Target, a response regulator from Candidatus Azambacteria: MDKKTILIIEDEQYHRQVLEKILVQNNFFAVSAPDGYEGLKKIFELKPDLIILDILLPGLSGFAVLEKLRAAEETKKLKVVILSNLGDDYDVKKGMALGIEYYFVKANWTPQQIVDKIKEILK

Starting binder, a 91-residue miniprotein: QLLGLFEKYLDEFEKLAEKYPGDPDAQELFKAFKETYKKSKGNLEDVSDEDIEELEDLVEKLIDEFAEVLDLLWLFFSQVRRYLYRRRRRR

This is the structural model for those sequences.
Amino acid sequence: MDKKTILIIEDEQYHRQVLEKILVQNNFFAVSAPDGYEGLKKIFELKPDLIILDILLPGLSGFAVLEKLRAAEETKKLKVVILSNLGDDYDVKKGMALGIEYYFVKANWTPQQIVDKIKEILK
Amino acid sequence: QLLGLFEKYLDEFEKLAEKYPGDPDAQELFKAFKETYKKSKGNLEDVSDEDIEELEDLVEKLIDEFAEVLDLLWLFFSQVRRYLYRRRRRR
Repeated sequence: MDKKTILIIEDEQYHRQVLEKILVQNNFFAVSAPDGYEGLKKIFELKPDLIILDILLPGLSGFAVLEKLRAAEETKKLKVVILSNLGDDYDVKKGMALGIEYYFVKANWTPQQIVDKIKEILK
Repeated sequence: QLLGLFEKYLDEFEKLAEKYPGDPDAQELFKAFKETYKKSKGNLEDVSDEDIEELEDLVEKLIDEFAEVLDLLWLFFSQVRRYLYRRRRRR
């Protein structure tokens, strides 16, 4: 059975490193991108099993990335979770309307809790 | 409130420094945390994104050494970053 590949799109280096570490420890391949443009490039190259997507990204926002994924036939069904410091009802509803699997507010979830939920989503 | 957030975690960062008294990186982190906390007591608006980036960079050096407190650090920085984002939106 092949390990699942998780792509992390997150501009904060500390948060990228923590997520990479915990995902590898939980038997995932972890790849990361520091902004939306690099994130899109890697999505099309890798077609990851799941994308962890921050909304507050420099340049191309996370919602813009997600909109582009949903508009393209080859990526429209990719599984996306949002992991962001944004968490107002508006933001959550926008993510849900774009077909995300789950919306995490970073301040409310530990890294291990995030990974546990991702395992559930990928079952 | 940012000051309240620093006060909430001050004891935990002090415990970290006490747990690793011979670790210069842990001592540097706690010192930088206290300096930022002191700054927040004087004027909350004086705490900058750069102040938080410095703390995050220090934790980055220690990430493998401090695995047992990783949840604490993640929650603290996530809450601080959420506060700073909301502050910018109000300005």

The site comprised the target helix running from Gln13 past Lys21, the stretch from Lys106 to Ile114, and nearby loops bearing Glu12, Leu56 and Asn85 to Asp88. The binder faced it with its third and fourth helices. All structures were modelled, and every binding outcome is a prediction drawn from a computed interface, not a measurement. Each step mutated the working design, the best binder predicted up to that point.

## Step 1: E12R and L75F

Binder Glu12 had no steady contact, while Leu75 grazed target Lys106, Ala107, Trp109 and Thr110. With E12R and L75F, predicted binding stayed about level, and neither was kept. Arg12 remained uninvolved, and Phe75 packed against target Ala107, Trp109 and Thr110. Binder Ser78 and Gln79 lost their packing on target Ala107, so the larger ring may simply have redistributed contact.

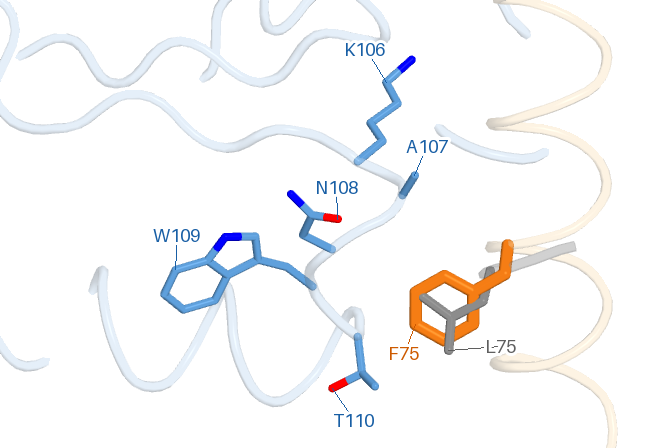
L75F beside target Lys106 to Thr110, with the old side chain gray, the new one orange and target residues blue. In every panel, a dashed line is a polar contact in that particular model; a bond that most other predictions lack is treated as absent in the text.

## Step 2: E60H, I63V, S78I and R86Q

Binder Glu60 hydrogen-bonded to target Gln13 and Gln17, and Ile63 packed on target Tyr14 and Gln17. Binder Ser78 lay against target Lys106 and Ala107, and Arg86 formed a salt bridge with target Asp88. The prediction for the four mutations was weaker binding, and they were discarded. No reliable complex emerged, leaving the responsible change unidentified.

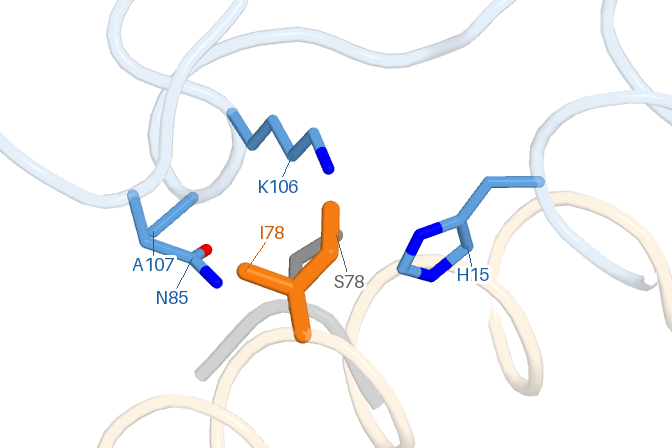
S78I among target His15, Asn85, Lys106 and Ala107.

## Step 3: E56H and D64Y

Binder Glu56 sat near the like charge of target Glu12, and Asp64, in the loop after helix 3, paired with target Lys21. With E56H and D64Y, the working design remained the better predicted binder. The variant could not be placed with confidence. Losing the salt bridge may have cost more than any relief of repulsion gained.

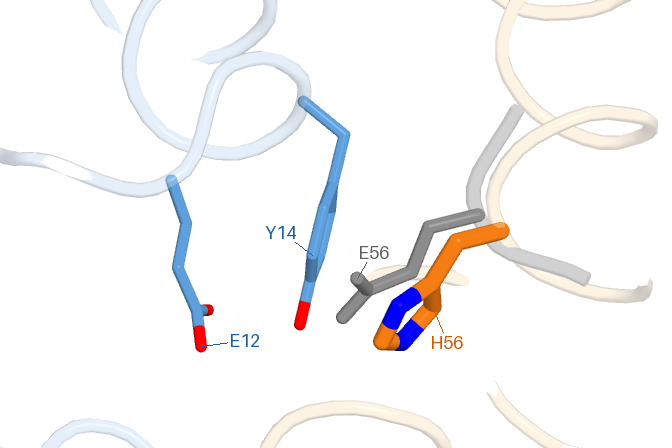
E56H near target Glu12 and Tyr14.

## Step 4: I63V and F77Y

Binder Ile63 and Phe77 both packed on target Tyr14, from helices 3 and 4 respectively. Predicted binding fell with I63V and F77Y, and the pair was dropped. The binding mode became uncertain. Removing a methyl group or adding a hydroxyl could each have disturbed the nonpolar enclosure around that tyrosine.

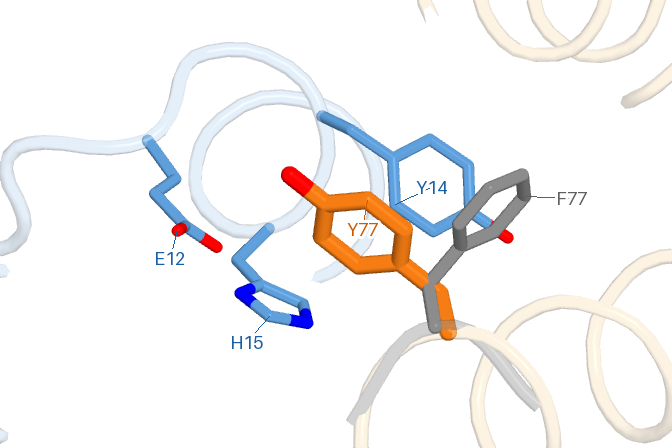
F77Y beside target Glu12, Tyr14 and His15.

## Step 5: D64E and Q79F

Binder Asp64 held the salt bridge to target Lys21, and Gln79 rested on target Ala107. The computed verdict on D64E and Q79F was unfavorable, and neither was retained. No dependable arrangement was found. Since glutamate preserved the charge, either its extra length or the bulk of Phe79 may have been at fault.

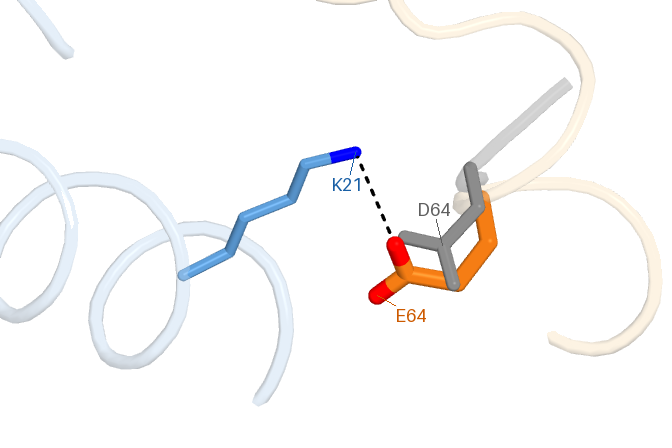
D64E with target Lys21.

## Step 6: E60P and Y85W

Binder Glu60 bonded to target Gln13 and Gln17, while Tyr85 covered target Leu56 and Leu86. With E60P and Y85W, the variant roughly matched the working design in predicted binding and did not replace it. Pro60 kept only packing on target Gln17, and Trp85 covered the same leucines. The glutamate's hydrogen bonds thus appeared dispensable, unless the larger ring compensated for them.

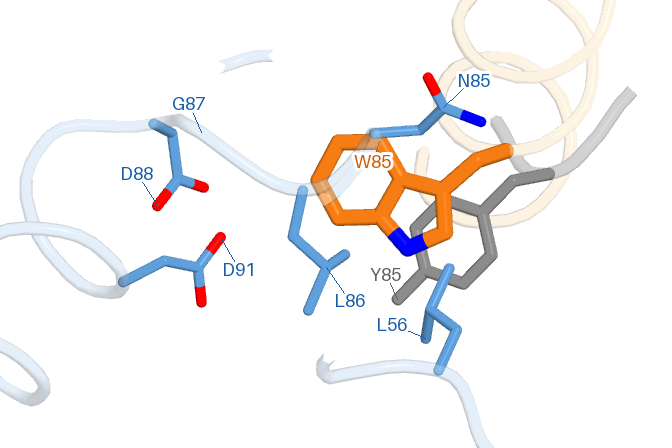
Y85W near target Leu56, Asn85 to Asp88, and Asp91.

## Step 7: E56I and W74L

Binder Glu56 lay near target Glu12. Binder Trp74 filled a pocket lined by target His15, Val18, Leu19, Leu83, Lys106, Pro111 and Ile114, hydrogen-bonding to the backbone of Lys106 and Trp109. Predicted binding declined with E56I and W74L, which were set aside. No trustworthy complex resulted. Leucine can neither fill an indole-sized cavity nor donate a side-chain hydrogen bond, making W74L the likelier cause, although it was not tested alone.

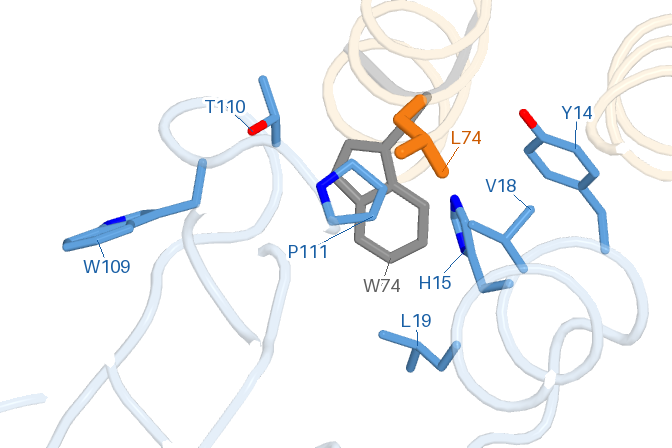
W74L laid onto the earlier design's pose, amid target Tyr14, His15, Val18, Leu19 and Trp109 to Pro111.

## Step 8: E56R and L70V

Binder Glu56 again faced target Glu12, and Leu70 only brushed target Tyr14 and Val18. The prediction for E56R and L70V was poorer binding, so both were dropped. The model settled on no convincing placement. Arginine might have been expected to complement the target's glutamate, and the contacts did not explain the result.

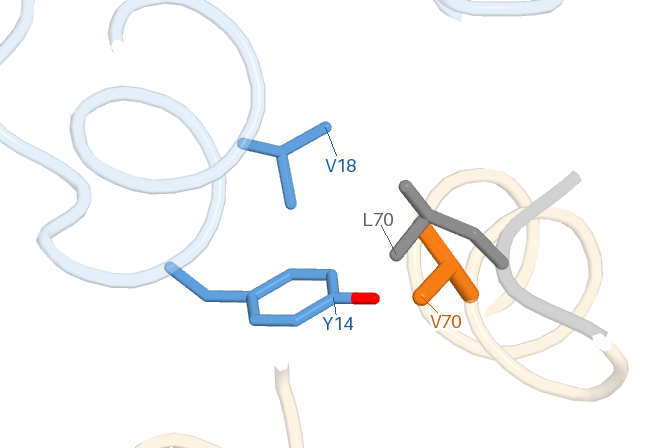
L70V beside target Tyr14 and Val18.

## Step 9: E60I

Binder Glu60, on helix 3, packed against and hydrogen-bonded to target Gln13 and Gln17. With E60I, the variant outperformed the working design in predicted binding and succeeded it. Ile60 packed on target Gln13 and Tyr14, while binder Glu56 also reached that tyrosine and Ser78 gained a hydrogen bond to target His15. Nonpolar contact with the aromatic ring was apparently worth more than the exposed hydrogen bonds, which compete with water.

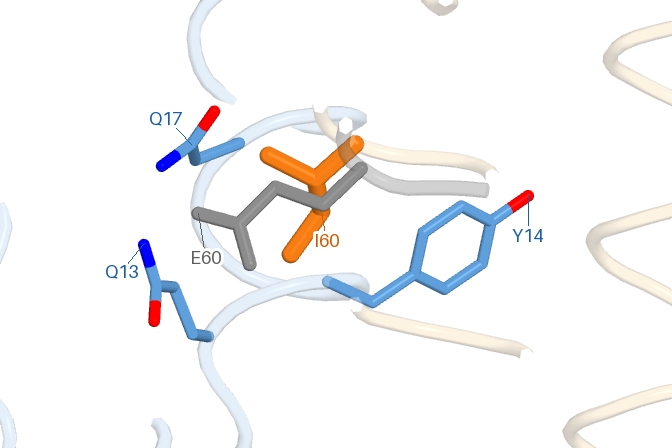
E60I against target Gln13, Tyr14 and Gln17.

## Step 10: V59A and L73M

Binder Val59 packed on target Tyr14, which Leu73 only skimmed. Predicted binding rose with V59A and L73M, and both were carried forward. Ala59 and Met73 each packed on the tyrosine, as did binder Ile63, although Arg82 lost its hydrogen bond to the backbone of target Asn85. A smaller residue on one helix and a flexible one on the other may together have seated the ring better.

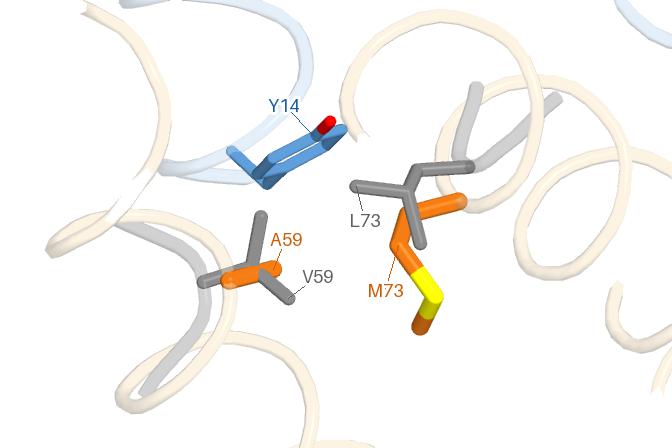
V59A and L73M around target Tyr14.

## Step 11: I52Y and L75H

Binder Ile52 had no lasting contact, and Leu75 packed on target Ala107. The computed verdict on I52Y and L75H was an improvement, and both entered the working design. Tyr52 packed on and hydrogen-bonded to target Glu12, His75 bonded to the backbone of target Ala107, and binder Glu56 bonded to that of target Tyr14. Both new rings offered polar groups to target acceptors, so either could account for the gain.

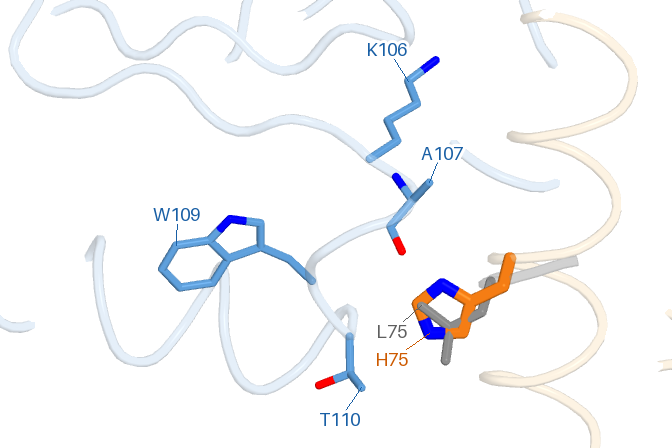
L75H beside target Lys106, Ala107, Trp109 and Thr110.

## Step 12: Q1S, L70V, D71V and R86Y

Binder Gln1 and, by now, Arg86 lacked steady contacts. Binder Leu70 packed on target Val18, Lys21 and Pro111, and Asp71 on target Thr110. With all four mutations, the working design was surpassed in predicted binding and replaced. Ser1 stayed uninvolved, Val70 retained packing only on target Val18, Val71 rested on target Thr110, and Tyr86 hydrogen-bonded to target Asp88. Binder His75 moved its hydrogen bond to the backbone of target Trp109.

Removing a charge beside the threonine or adding the tyrosine's bond may have helped. L70V had also featured in the unfavorable step 8, so that result probably reflected E56R or the earlier background.

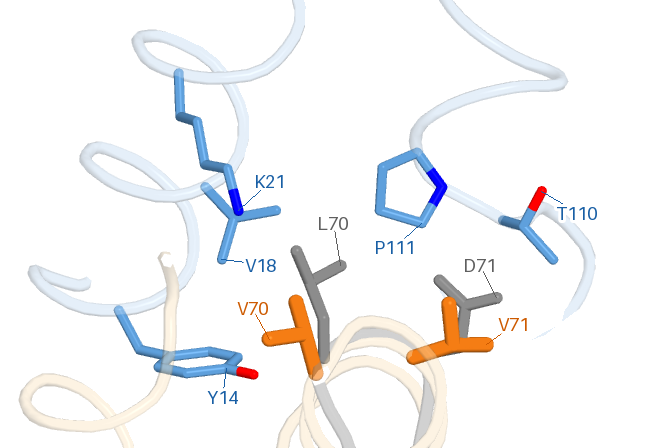
L70V and D71V near target Tyr14, Val18, Lys21, Thr110 and Pro111.

## Step 13: I63N, R81K, Y86M and R89K

Binder Ile63 packed on target Tyr14, Gln17, Val18 and Lys21. Binder Arg81 paired with target Glu12, while Tyr86 and Arg89 both engaged target Asp88. Predicted binding dropped sharply with these mutations, and none was kept.

Asn63 merely grazed target Lys21, and Met86 and Lys89 had no steady partners. Lys81 formed salt bridges with target Glu10, Asp11 and Asp54 but approached the like charge of target Lys106. The new ion pairs apparently could not offset the lost packing and the release of target Asp88.

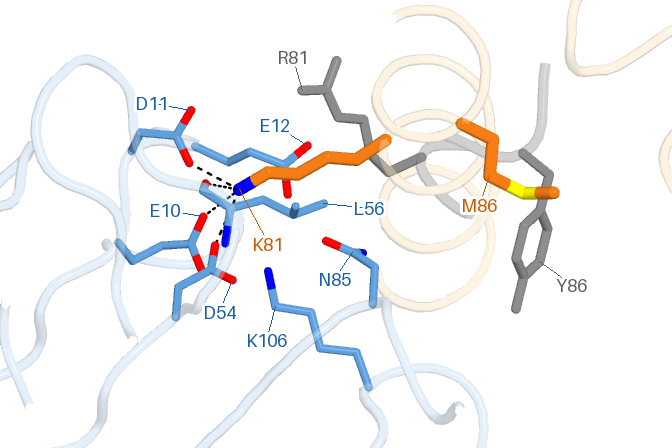
R81K and Y86M with target Glu10, Asp11, Glu12, Asp54, Leu56, Asn85 and Lys106.

## Step 14: S40A and S78A

Binder Ser40, on helix 2, had no regular target contact. Binder Ser78 hydrogen-bonded to target His15 and packed on target Lys106 and Ala107. The prediction for S40A and S78A was little difference, and the working design stood. Ala40 made no contact, Ala78 kept only the packing on target Lys106, and binder Arg89 lost its salt bridge to target Asp88. The hydroxyl at position 78 seemed to contribute little.

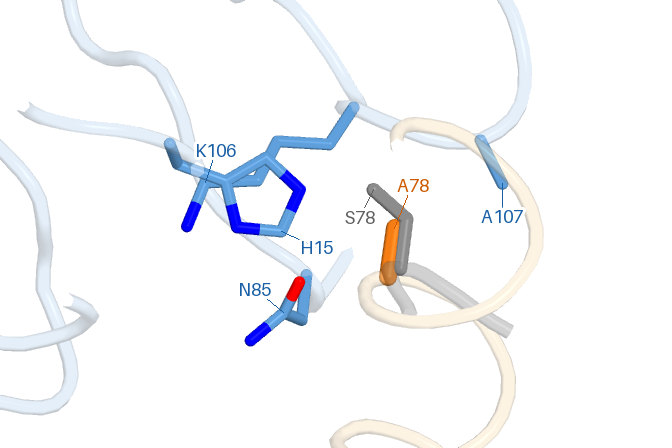
S78A among target His15, Asn85, Lys106 and Ala107.

## Step 15: D64P

Binder Asp64 packed against target Lys21 and formed a salt bridge with it. With D64P, the working design remained by far the better predicted binder and was retained. Pro64 made no stable contact, binder Ile63 lost its backbone hydrogen bond to target Lys21, and Glu56 disengaged from target Tyr14. Proline removed the charge and probably also distorted the loop, shifting helix 3.

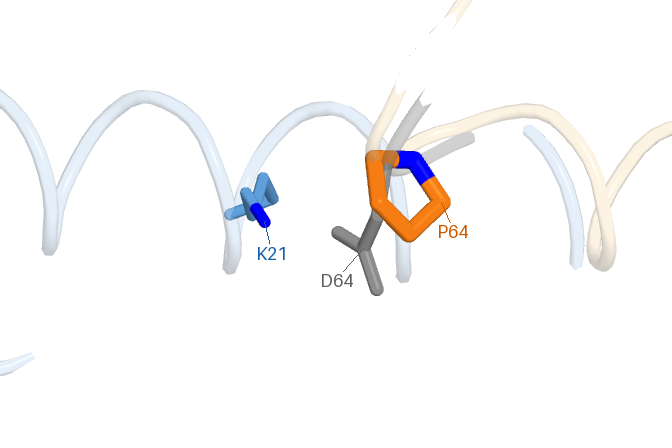
D64P beside target Lys21.

## Step 16: S78A and L84K

Binder Ser78 still touched target His15, Lys106 and Ala107, whereas Leu84 had no steady partner. Predicted binding increased with S78A and L84K, and both were adopted. Ala78 packed on target Lys106, and Lys84 made no lasting contact. Comparison with step 14 suggested that L84K helped or that S40A had masked a benefit, but the contacts explained neither possibility.

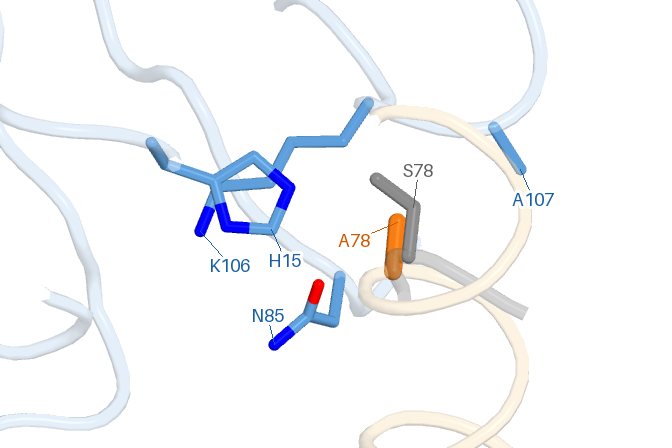
S78A with target His15, Asn85, Lys106 and Ala107.

## What the target favors

The best design overall came from step 16. It combined Q1S, I52Y, V59A, E60I, L70V, D71V, L73M, L75H, S78A, L84K and R86Y, and was predicted to bind far better than the start, through a confidently modelled interface.

Final binder: SLLGLFEKYLDEFEKLAEKYPGDPDAQELFKAFKETYKKSKGNLEDVSDEDYEELEDLAIKLIDEFAEVVVLMWHFFAQVRRYKYYRRRRR

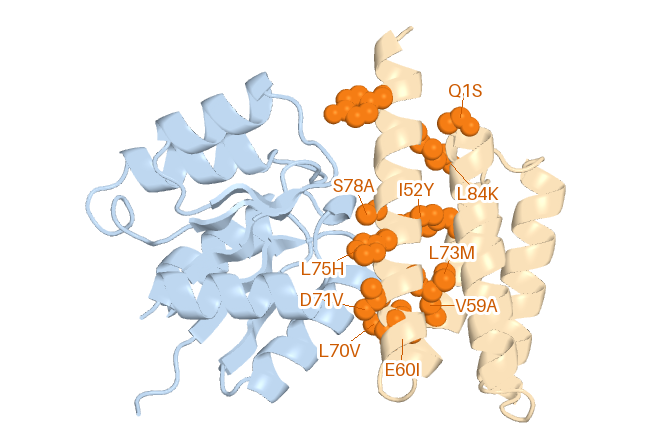
The final complex, with the target pale blue, the binder pale orange and side chains differing from the start as orange spheres.

The predictions favored tryptophan at binder position 74, filling the pocket between target Val18, Leu83 and Pro111, and a nonpolar enclosure for target Tyr14 built from binder Ala59, Ile60, Ile63, Met73 and Phe77. Valines at binder positions 70 and 71 sufficed against target Val18 and Thr110, a small residue fitted at 78, and an aromatic ring at 85 covered target Leu56 and Leu86.

Around this core, the favored polar pairings were binder Asp64 with target Lys21, binder Tyr52 and Arg81 with target Glu12, binder His75 with the backbone of target Trp109, and binder Tyr86 with target Asp88.

The clearest change to avoid was proline at binder position 64. Shrinking binder Trp74 or Ile63 and replacing Glu56 or Asp64 with other residues also accompanied weaker predicted binding, although always alongside further mutations.